An arginine is the most distinctive residue of this site. It stands on a helix beside a mostly greasy patch, offering a positive charge at one end and a long carbon chain along the way. The target that carries it is the DNA/RNA-binding protein Alba from Thermoprotei, and the binder is a nanobody, a single antibody domain that reaches its target mainly through three loops, CDR1, CDR2 and CDR3.

Target, Alba: MSMEESRITIGNKPILDYIVSIAILFNQGVKRIVIRGKGDNISKAVAVYNAIKERMGDAVKLSDVRIGSENRKGKLTSFIEIVIERIM

Binder, starting nanobody: QVQLVESGGGLVQAGDSLTLSCAASGRTSGVVQVGWFRQHPGKEREFVASILLIFDETYYADSVKGRFTISRDDVKNMVYLQMNSLKPEDTAVYYCAARSYDPSTGSLPPYSYWGQGTQVTVSS

The two are predicted to dock like this:
């Protein structure tokens, strides 16, 4: 596990499970977390970010948002990456 | 890896209060959520209350909101369910359950550790 950055890819698990995983990673000393959502999971990635920000407030900073598309077997799939950092 | 033992059940009258305790032992450092569930005779187990330890957040079934309070004591590895204004429909076996983060797989499975249950009986 990298102490500098970790990635959470949003899938079918409940939002609560993702926010618990993010909190555990921060408590283990990870400094930066990338929340990644693709296709139908883009809105869920934003919801996970909102849920973390609601709970952690000023302890977490939104440092970047990346949007784009990936080509997989000739199909473009949209994505979002939401980068958050632990502040103390 | 985590053992849970409930205590504090018993027979009380409607309107009374009762406190259930859940003692956790074993590999408890990974426990992230503790919940109370209950099972009425002939029915499926139903959610009562839970505490998400990392954020100190509590959740309650609608049927117990305002009457029940979940709390914890981290030093003793205890979780409590304070039950006030008890009603005959609260009669059930109450179970403590825990979810533990698995660092070897990086996963948070469903509630997988369960106590033996403690009977609460509320007479009219």

Residues are numbered sequentially along each chain shown, not by an antibody scheme. The structures and binding outcomes here are all computational estimates based on predicted interface scores; none has been measured.

The arginine is the target's Arg55. In the starting model, three binder residues from CDR2 meet it: Phe55 lies against it, Glu57 forms a salt bridge with it, and Tyr59 hydrogen-bonds to it. Around it, the target's Ile19, Val20, Ala23 and Ile24 form a hydrophobic surface, touched by the binder's Val32, Leu52, Ile54, Phe55, Tyr101 and Leu108. At another edge, the binder's Arg99 pairs with the target's Asp17. This starting design is the first incumbent, and each trial makes one edit to whichever design is the incumbent at the time.

**Trial 1: p.Val32Asp**

Can CDR1 place a negative charge on the greasy patch? In the incumbent, the binder's Val32 rests against the target's Val20 and Ile24. The edit swaps this small hydrophobic side chain for a charged one.

Result: Predicted affinity decreases sharply, and the incumbent stays. The model gives no reliable placement for the variant, so its new contacts cannot be read. A likely reason is that aspartate's charge is poorly matched to two hydrophobic neighbours.

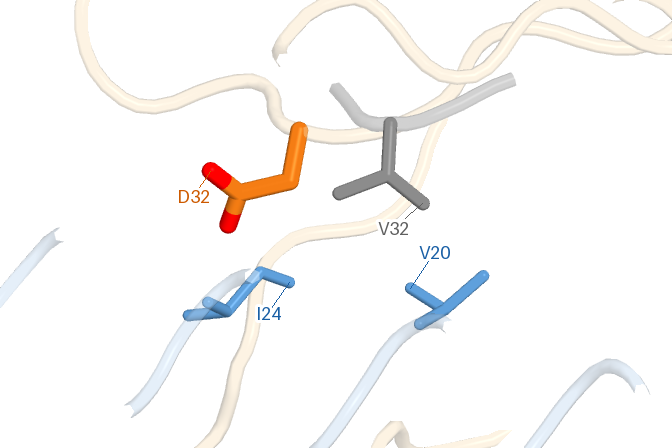
Close-up of p.Val32Asp with the target's Val20 and Ile24; the old side chain is gray, the new one orange and the target's residues blue. Only one of the repeated predictions is pictured each time, with dashes for its possible hydrogen bonds; the text goes by what most predictions agree on, which may be fewer bonds.

**Trial 2: p.Leu52Ala**

How much side chain does position 52 need? Leu52, in CDR2, sits against the target's Val20. Alanine stays nonpolar but is much shorter.

Result: There is a sharp decrease in predicted affinity, so the incumbent is kept. Once more the variant's pose is too uncertain to show what alanine touches. The loss is consistent with missing hydrophobic bulk.

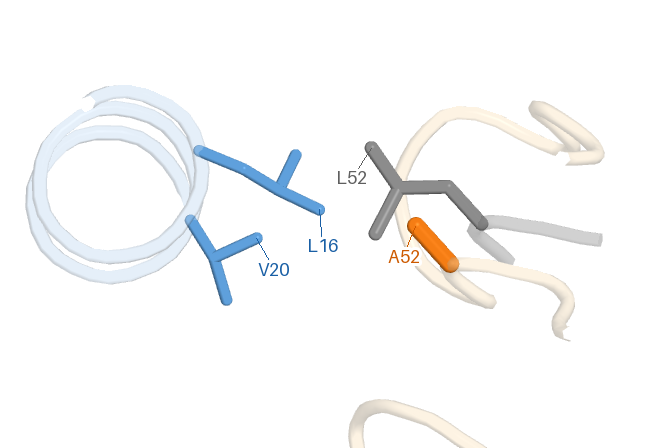
Close-up of p.Leu52Ala with the target's Leu16 and Val20.

**Trial 3: p.Phe55Val**

Does position 55 need an aromatic ring, or will a smaller hydrophobic residue do? Phe55, in CDR2, covers the target's Ile19, Ala23, Arg55 and Met56. Valine keeps the greasy character and gives up the ring and much of the size.

Result: Predicted affinity decreases, and the incumbent remains in place. No dependable pose emerges for valine. Its smaller surface probably covers less of this broad site.

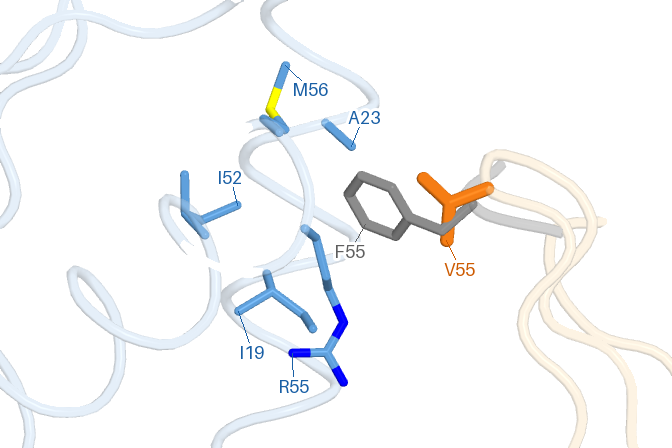
Close-up of p.Phe55Val, laid onto the earlier design's pose, with the target's Ile19, Ala23, Ile52, Arg55 and Met56.

**Trial 4: p.Leu108Lys**

What if CDR3 offers a positive charge at position 108? The incumbent's Leu108 sits against the target's Val20. Lysine is long enough to reach around, but it ends in a charge.

Result: The edit sharply decreases predicted affinity and is not carried forward. Where lysine would settle is unclear from the model. Putting a charge where a hydrophobic side chain met a valine is the probable problem.

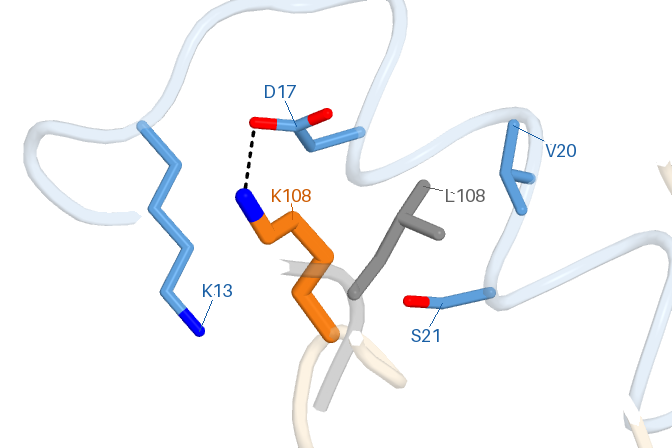
Close-up of p.Leu108Lys with the target's Lys13, Asp17, Val20 and Ser21.

**Trial 5: p.Arg99Tyr**

Can an aromatic residue stand in for an arginine at position 99? The binder's Arg99, in CDR3, forms a salt bridge with the target's Asp17. Tyrosine is large and can hydrogen-bond, but it is neutral.

Result: Predicted affinity falls sharply, leaving the incumbent unchanged. The variant's contacts cannot be assigned with confidence. Tyrosine cannot supply the positive charge that pairs with Asp17, which may account for the loss.

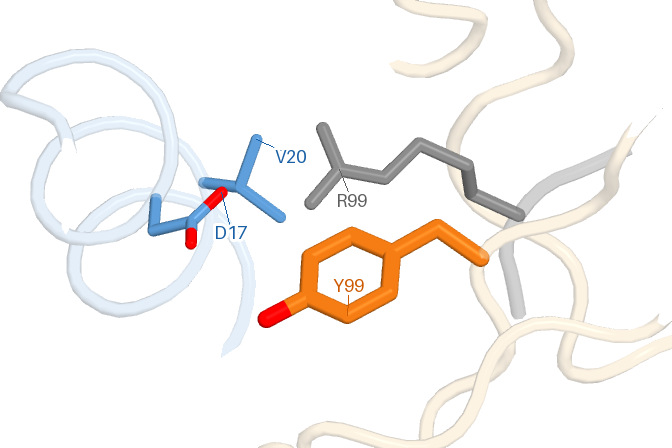
Close-up of p.Arg99Tyr with the target's Asp17 and Val20.

**Trial 6: p.Phe55Asp**

Position 55 lies near the target's positively charged Arg55. Would a negative charge there be useful? The incumbent's Phe55 touches that arginine, but also Ile19, Ala23 and Met56.

Result: Predicted affinity decreases sharply, a larger drop than with valine at this position, and the incumbent holds. The pose is again unreliable. Aspartate could in principle attract Arg55, but it gives up the hydrophobic cover over the other residues, and that is the likelier cost.

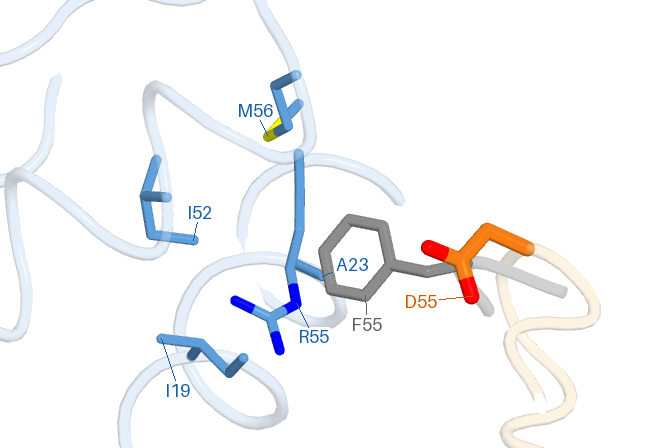
Close-up of p.Phe55Asp, laid onto the earlier design's pose, with the target's Ile19, Ala23, Ile52, Arg55 and Met56.

**Trial 7: p.Leu52Ser**

Does a small polar residue suit position 52? Leu52 still lies against the target's Val20 in the incumbent. Serine is about as small as alanine and adds a hydroxyl group.

Result: A sharp decrease in predicted affinity follows, and the edit is dropped. No trustworthy set of new contacts is available. As with alanine, lost hydrophobic bulk is a reasonable explanation, and serine's polarity offers nothing obvious to valine.

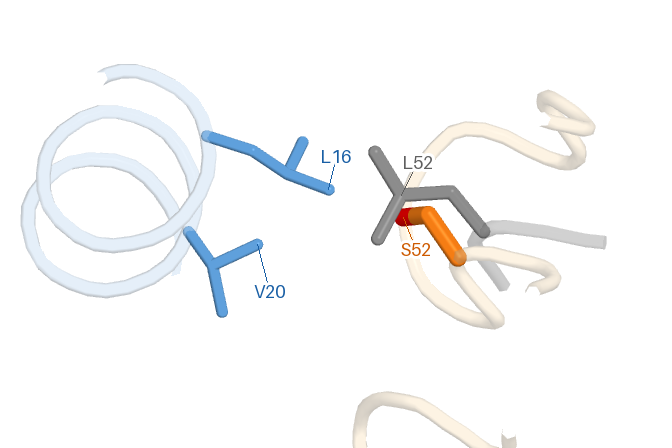
Close-up of p.Leu52Ser with the target's Leu16 and Val20.

**Trial 8: p.Arg99Asn**

Can a shorter, polar but uncharged residue serve at position 99? The incumbent's Arg99 holds its salt bridge to the target's Asp17. Asparagine can hydrogen-bond but carries no charge.

Result: Predicted affinity decreases, though less steeply than with tyrosine, and the incumbent stands. The model does not fix asparagine's position well enough to name partners. The missing positive charge is again the simplest inference.

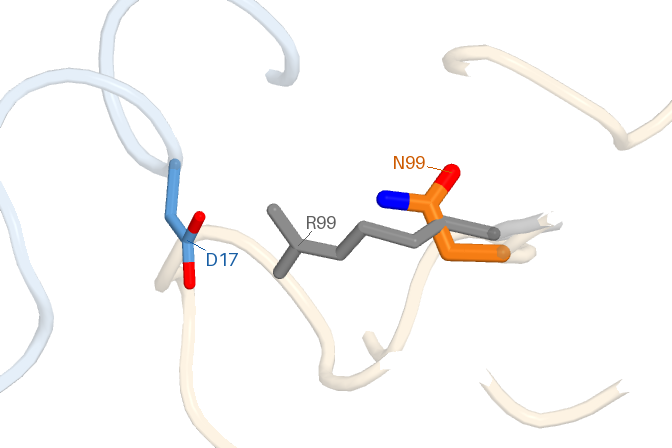
Close-up of p.Arg99Asn, laid onto the earlier design's pose, with the target's Asp17.

**Trial 9: p.Tyr59Arg**

What happens when an arginine is placed near the target's own arginine? Tyr59, in CDR2, hydrogen-bonds to the target's Arg55. The edit removes that aromatic partner and brings in a positive charge.

Result: Predicted affinity increases greatly, and the p.Tyr59Arg design becomes the incumbent. The new Arg59 has no steady contact with the target. Elsewhere, the binder's Tyr101 gains contact with the target's Val20, while Leu108 loses it; Glu57 no longer lies against Arg55. These shifts do not explain so large a gain.

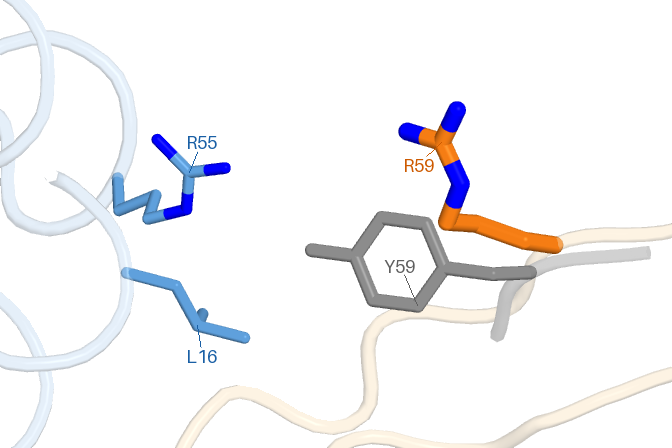
Close-up of p.Tyr59Arg with the target's Leu16 and Arg55.

**Trial 10: p.Ser107Asp**

Is a new salt bridge worth having in CDR3? The incumbent's Ser107 only grazes the target's Lys13 and Asp17. Aspartate brings a negative charge close to both.

Result: Predicted affinity decreases, so the incumbent is retained. Asp107 does form a salt bridge with Lys13. In the same model, however, Tyr101 loses its contact with Val20 and its hydrogen bond to Ser21, and the backbone of Thr105 loses its hydrogen bond to Lys13. The new pairing probably does not repay those losses.

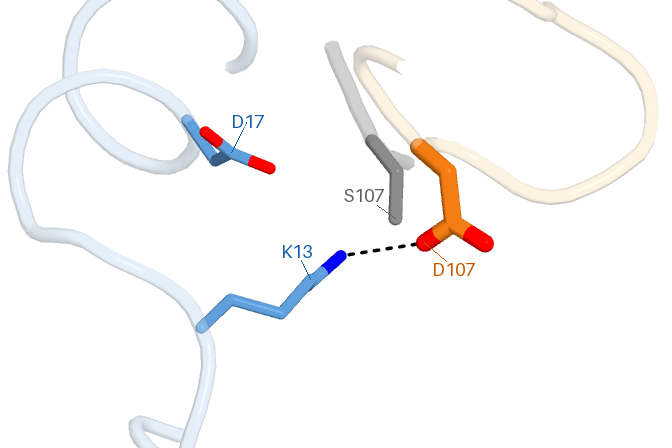
Close-up of p.Ser107Asp with the target's Lys13 and Asp17.

**Trial 11: p.Pro109Asn**

Can a residue that does not touch the target still matter? Pro109, in CDR3, has no steady contact with it. Asparagine replaces a nonpolar ring with a polar side chain.

Result: Predicted affinity increases, and this design, carrying p.Tyr59Arg + p.Pro109Asn, becomes the incumbent. Asn109 makes no steady contact either. Its neighbour Leu108 now lies against the target's Asp17 and Val20, while Val32 loses Val20. The benefit may therefore be indirect, through Leu108, but the contacts do not prove it.

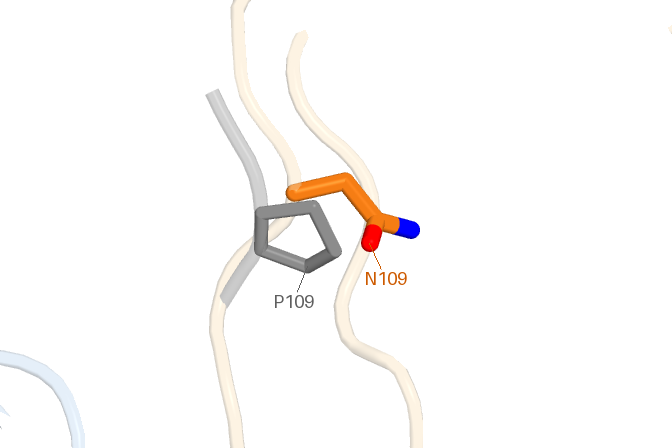
Close-up of p.Pro109Asn, where no target residue is close enough to be drawn.

**Trial 12: p.Leu52Val**

Would a slightly smaller hydrophobic residue be enough at position 52? In the present incumbent, Leu52 rests against the target's Leu16. Valine is only a little shorter and is also nonpolar.

Result: Predicted affinity decreases sharply, and the incumbent stays. Val52 still touches Leu16. Val32 and Phe55 gain Val20, and Arg99 regains its salt bridge with Asp17, but Ile54 loses Ile24, and Tyr101 loses both Val20 and its hydrogen bond to Ser21. The losses around Tyr101 may matter, though the mixed picture does not account for the size of the drop.

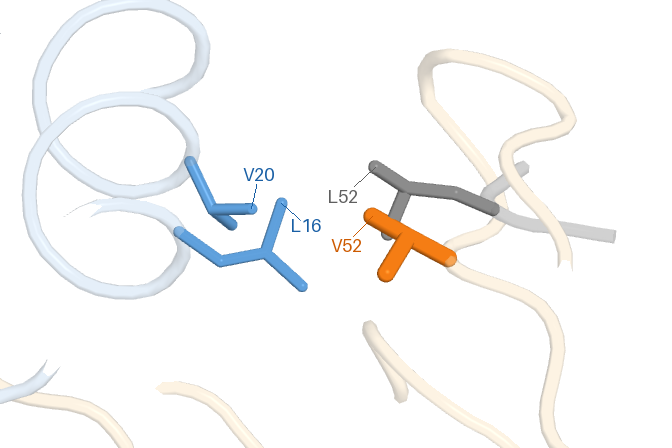
Close-up of p.Leu52Val with the target's Leu16 and Val20.

**Trial 13: p.Ser112Asp**

Does a negative charge near the end of CDR3 make a difference? Ser112 has no steady contact with the target. The edit changes its charge and size.

Result: Predicted affinity stays about the same, and the incumbent is unchanged. Asp112 also lacks a steady contact, which fits the flat outcome.

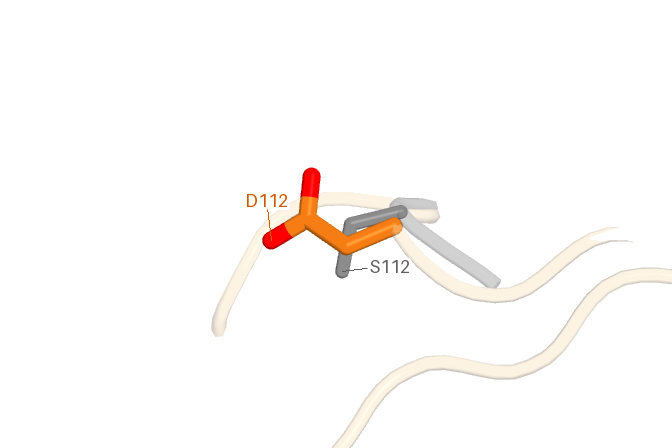
Close-up of p.Ser112Asp, where no target residue is close enough to be drawn.

**Trial 14: p.Ser100Val**

Can CDR3 become greasier at position 100? Ser100 sits between Arg99 and Tyr101 but does not steadily touch the target itself. Valine exchanges its hydroxyl for a nonpolar side chain.

Result: There is little change in predicted affinity, and the edit is not adopted. Val100 finds no steady partner on the target, so its added hydrophobic surface has no evident use there.

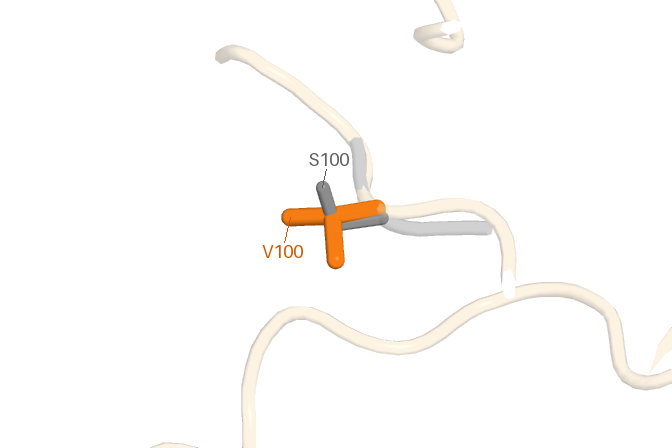
Close-up of p.Ser100Val, where no target residue is close enough to be drawn.

**Trial 15: p.Asp102Asn**

Does the negative charge at position 102 count for anything? Asp102, just after Tyr101 in CDR3, has no steady contact with the target. Asparagine is close in size but neutral.

Result: Predicted affinity is essentially unchanged, and the incumbent remains. Asn102 is likewise without a steady contact, so the charge seems to have little role at this interface.

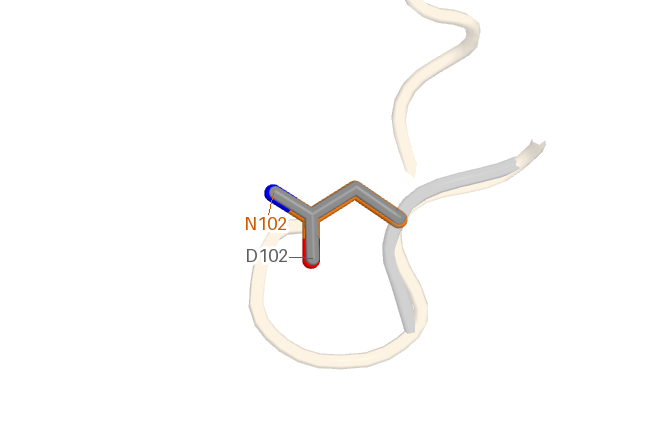
Close-up of p.Asp102Asn, where no target residue is close enough to be drawn.

**Trial 16: p.Leu108Val**

How large should the hydrophobic side chain at position 108 be? The incumbent's Leu108 touches the target's Leu16, Asp17 and Val20, and its backbone hydrogen-bonds to Asp17. Valine is smaller but still nonpolar.

Result: Predicted affinity increases, and the design with p.Leu108Val added becomes the incumbent. Val108 keeps the backbone hydrogen bond and the contacts with Asp17 and Val20, but gives up Leu16. The smaller side chain may simply fit better, although the contact changes alone do not show why it gains.

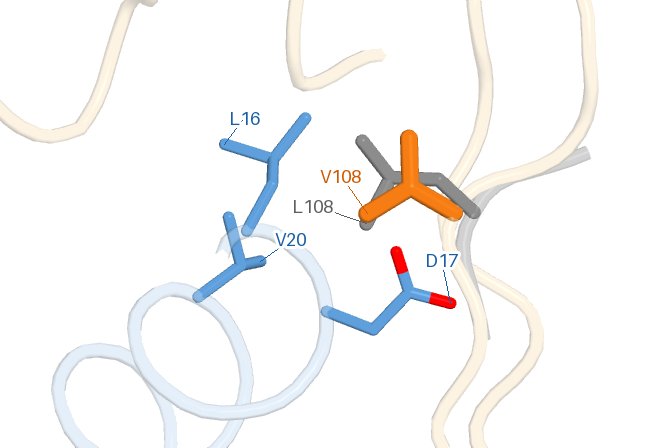
Close-up of p.Leu108Val with the target's Leu16, Asp17 and Val20.

**Trial 17: p.Phe55Trp**

If an aromatic ring suits position 55, is a bigger one an advantage? The incumbent's Phe55 covers the target's Ile19, Ala23, Ile52 and Arg55. Tryptophan offers more aromatic surface.

Result: Predicted affinity decreases, and the incumbent keeps its place. Trp55 touches the same four residues, while neighbouring Ile54 trades Ile24 for Val20. The extra size may crowd a site that phenylalanine already fills.

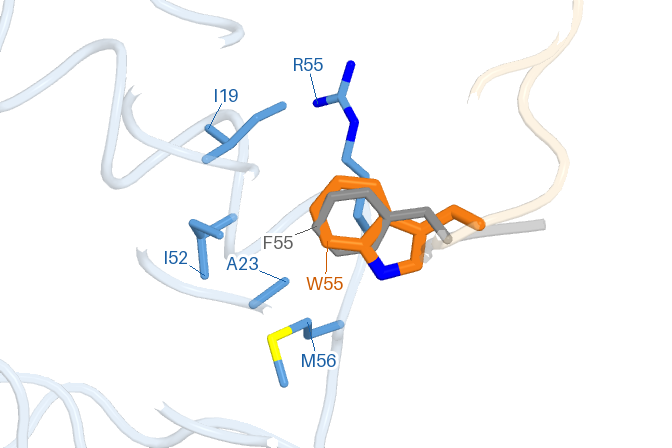
Close-up of p.Phe55Trp with the target's Ile19, Ala23, Ile52, Arg55 and Met56.

**Trial 18: p.Arg99Gly**

Is the side chain at position 99 still needed in the current design? Here Arg99 has only a marginal contact with the target's Leu16; its earlier salt bridge to Asp17 is not among the steady contacts. Glycine removes the side chain altogether.

Result: Predicted affinity decreases sharply, and the incumbent stands. Gly99 has no steady contact, and the backbone of nearby Gly106 loses its hydrogen bond to Ser21. Losing the large, charged side chain may disturb CDR3, but its weak direct contact does not explain the scale of the drop.

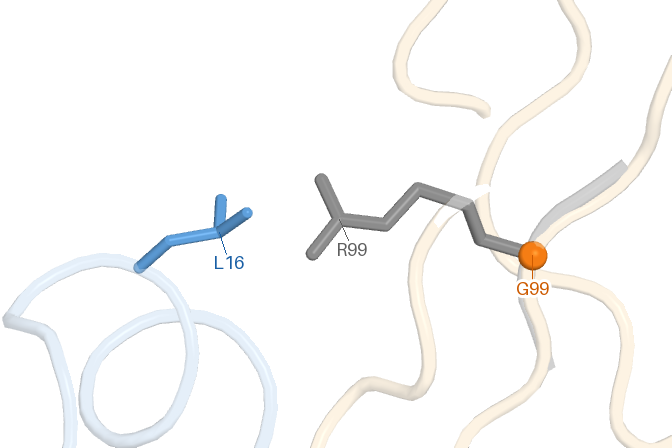
Close-up of p.Arg99Gly with the target's Leu16.

**The design that comes out ahead**

The overall best is the starting nanobody with p.Tyr59Arg + p.Leu108Val + p.Pro109Asn. Its predicted affinity is far higher than the start's, and its modelled interface is confident.

Final binder: QVQLVESGGGLVQAGDSLTLSCAASGRTSGVVQVGWFRQHPGKEREFVASILLIFDETRYADSVKGRFTISRDDVKNMVYLQMNSLKPEDTAVYYCAARSYDPSTGSVNPYSYWGQGTQVTVSS

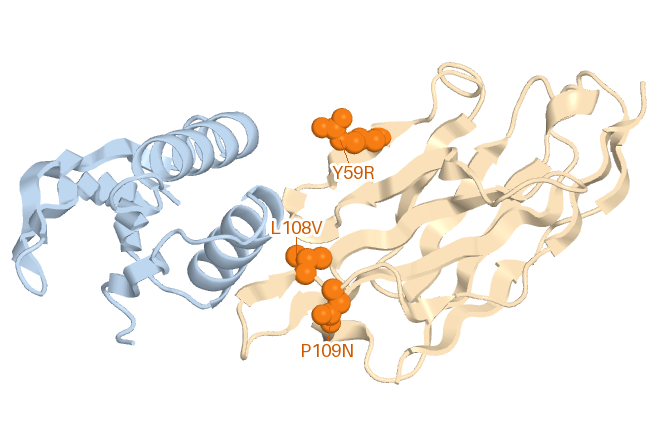
The whole final complex, with the target pale blue, the binder pale orange and the side chains that differ from the start shown as orange spheres.

**What this target wants from a binder**

The predictions favor a hydrophobic core from CDR2, flanked by CDR3. At position 52, keep leucine, which meets the target's Leu16: alanine, serine and even valine all fare much worse. At position 55, keep phenylalanine over Ile19, Ala23, Ile52 and Arg55: valine and tryptophan both lose ground, and aspartate loses more. Ile54 against Ala23 and Ile24, and Glu57 in its salt bridge with Arg55, also belong to the final interface, though neither is tested by an edit.

In CDR3, position 108 calls for a compact hydrophobic residue. Valine does better than leucine, and lysine does badly. Tyr101 reaches Val20, Ser21 and Ile24, and the backbones of Thr105, Gly106 and Val108 add hydrogen bonds. Arginine is favored at position 99 over tyrosine, asparagine and glycine, even though its salt bridge with Asp17 is not steady in the final model. Arginine at 59 and asparagine at 109 are favored too, for reasons the contacts leave open.

What to avoid is charge against the greasy patch, as with aspartate at 32 or 55 and lysine at 108. A new salt bridge is no sure gain either: aspartate at 107 finds Lys13, yet the design loses other contacts and ranks lower. Positions 100, 102 and 112 tolerate the single edits tried, so they look like places for changes made for other reasons, not for stronger predicted binding.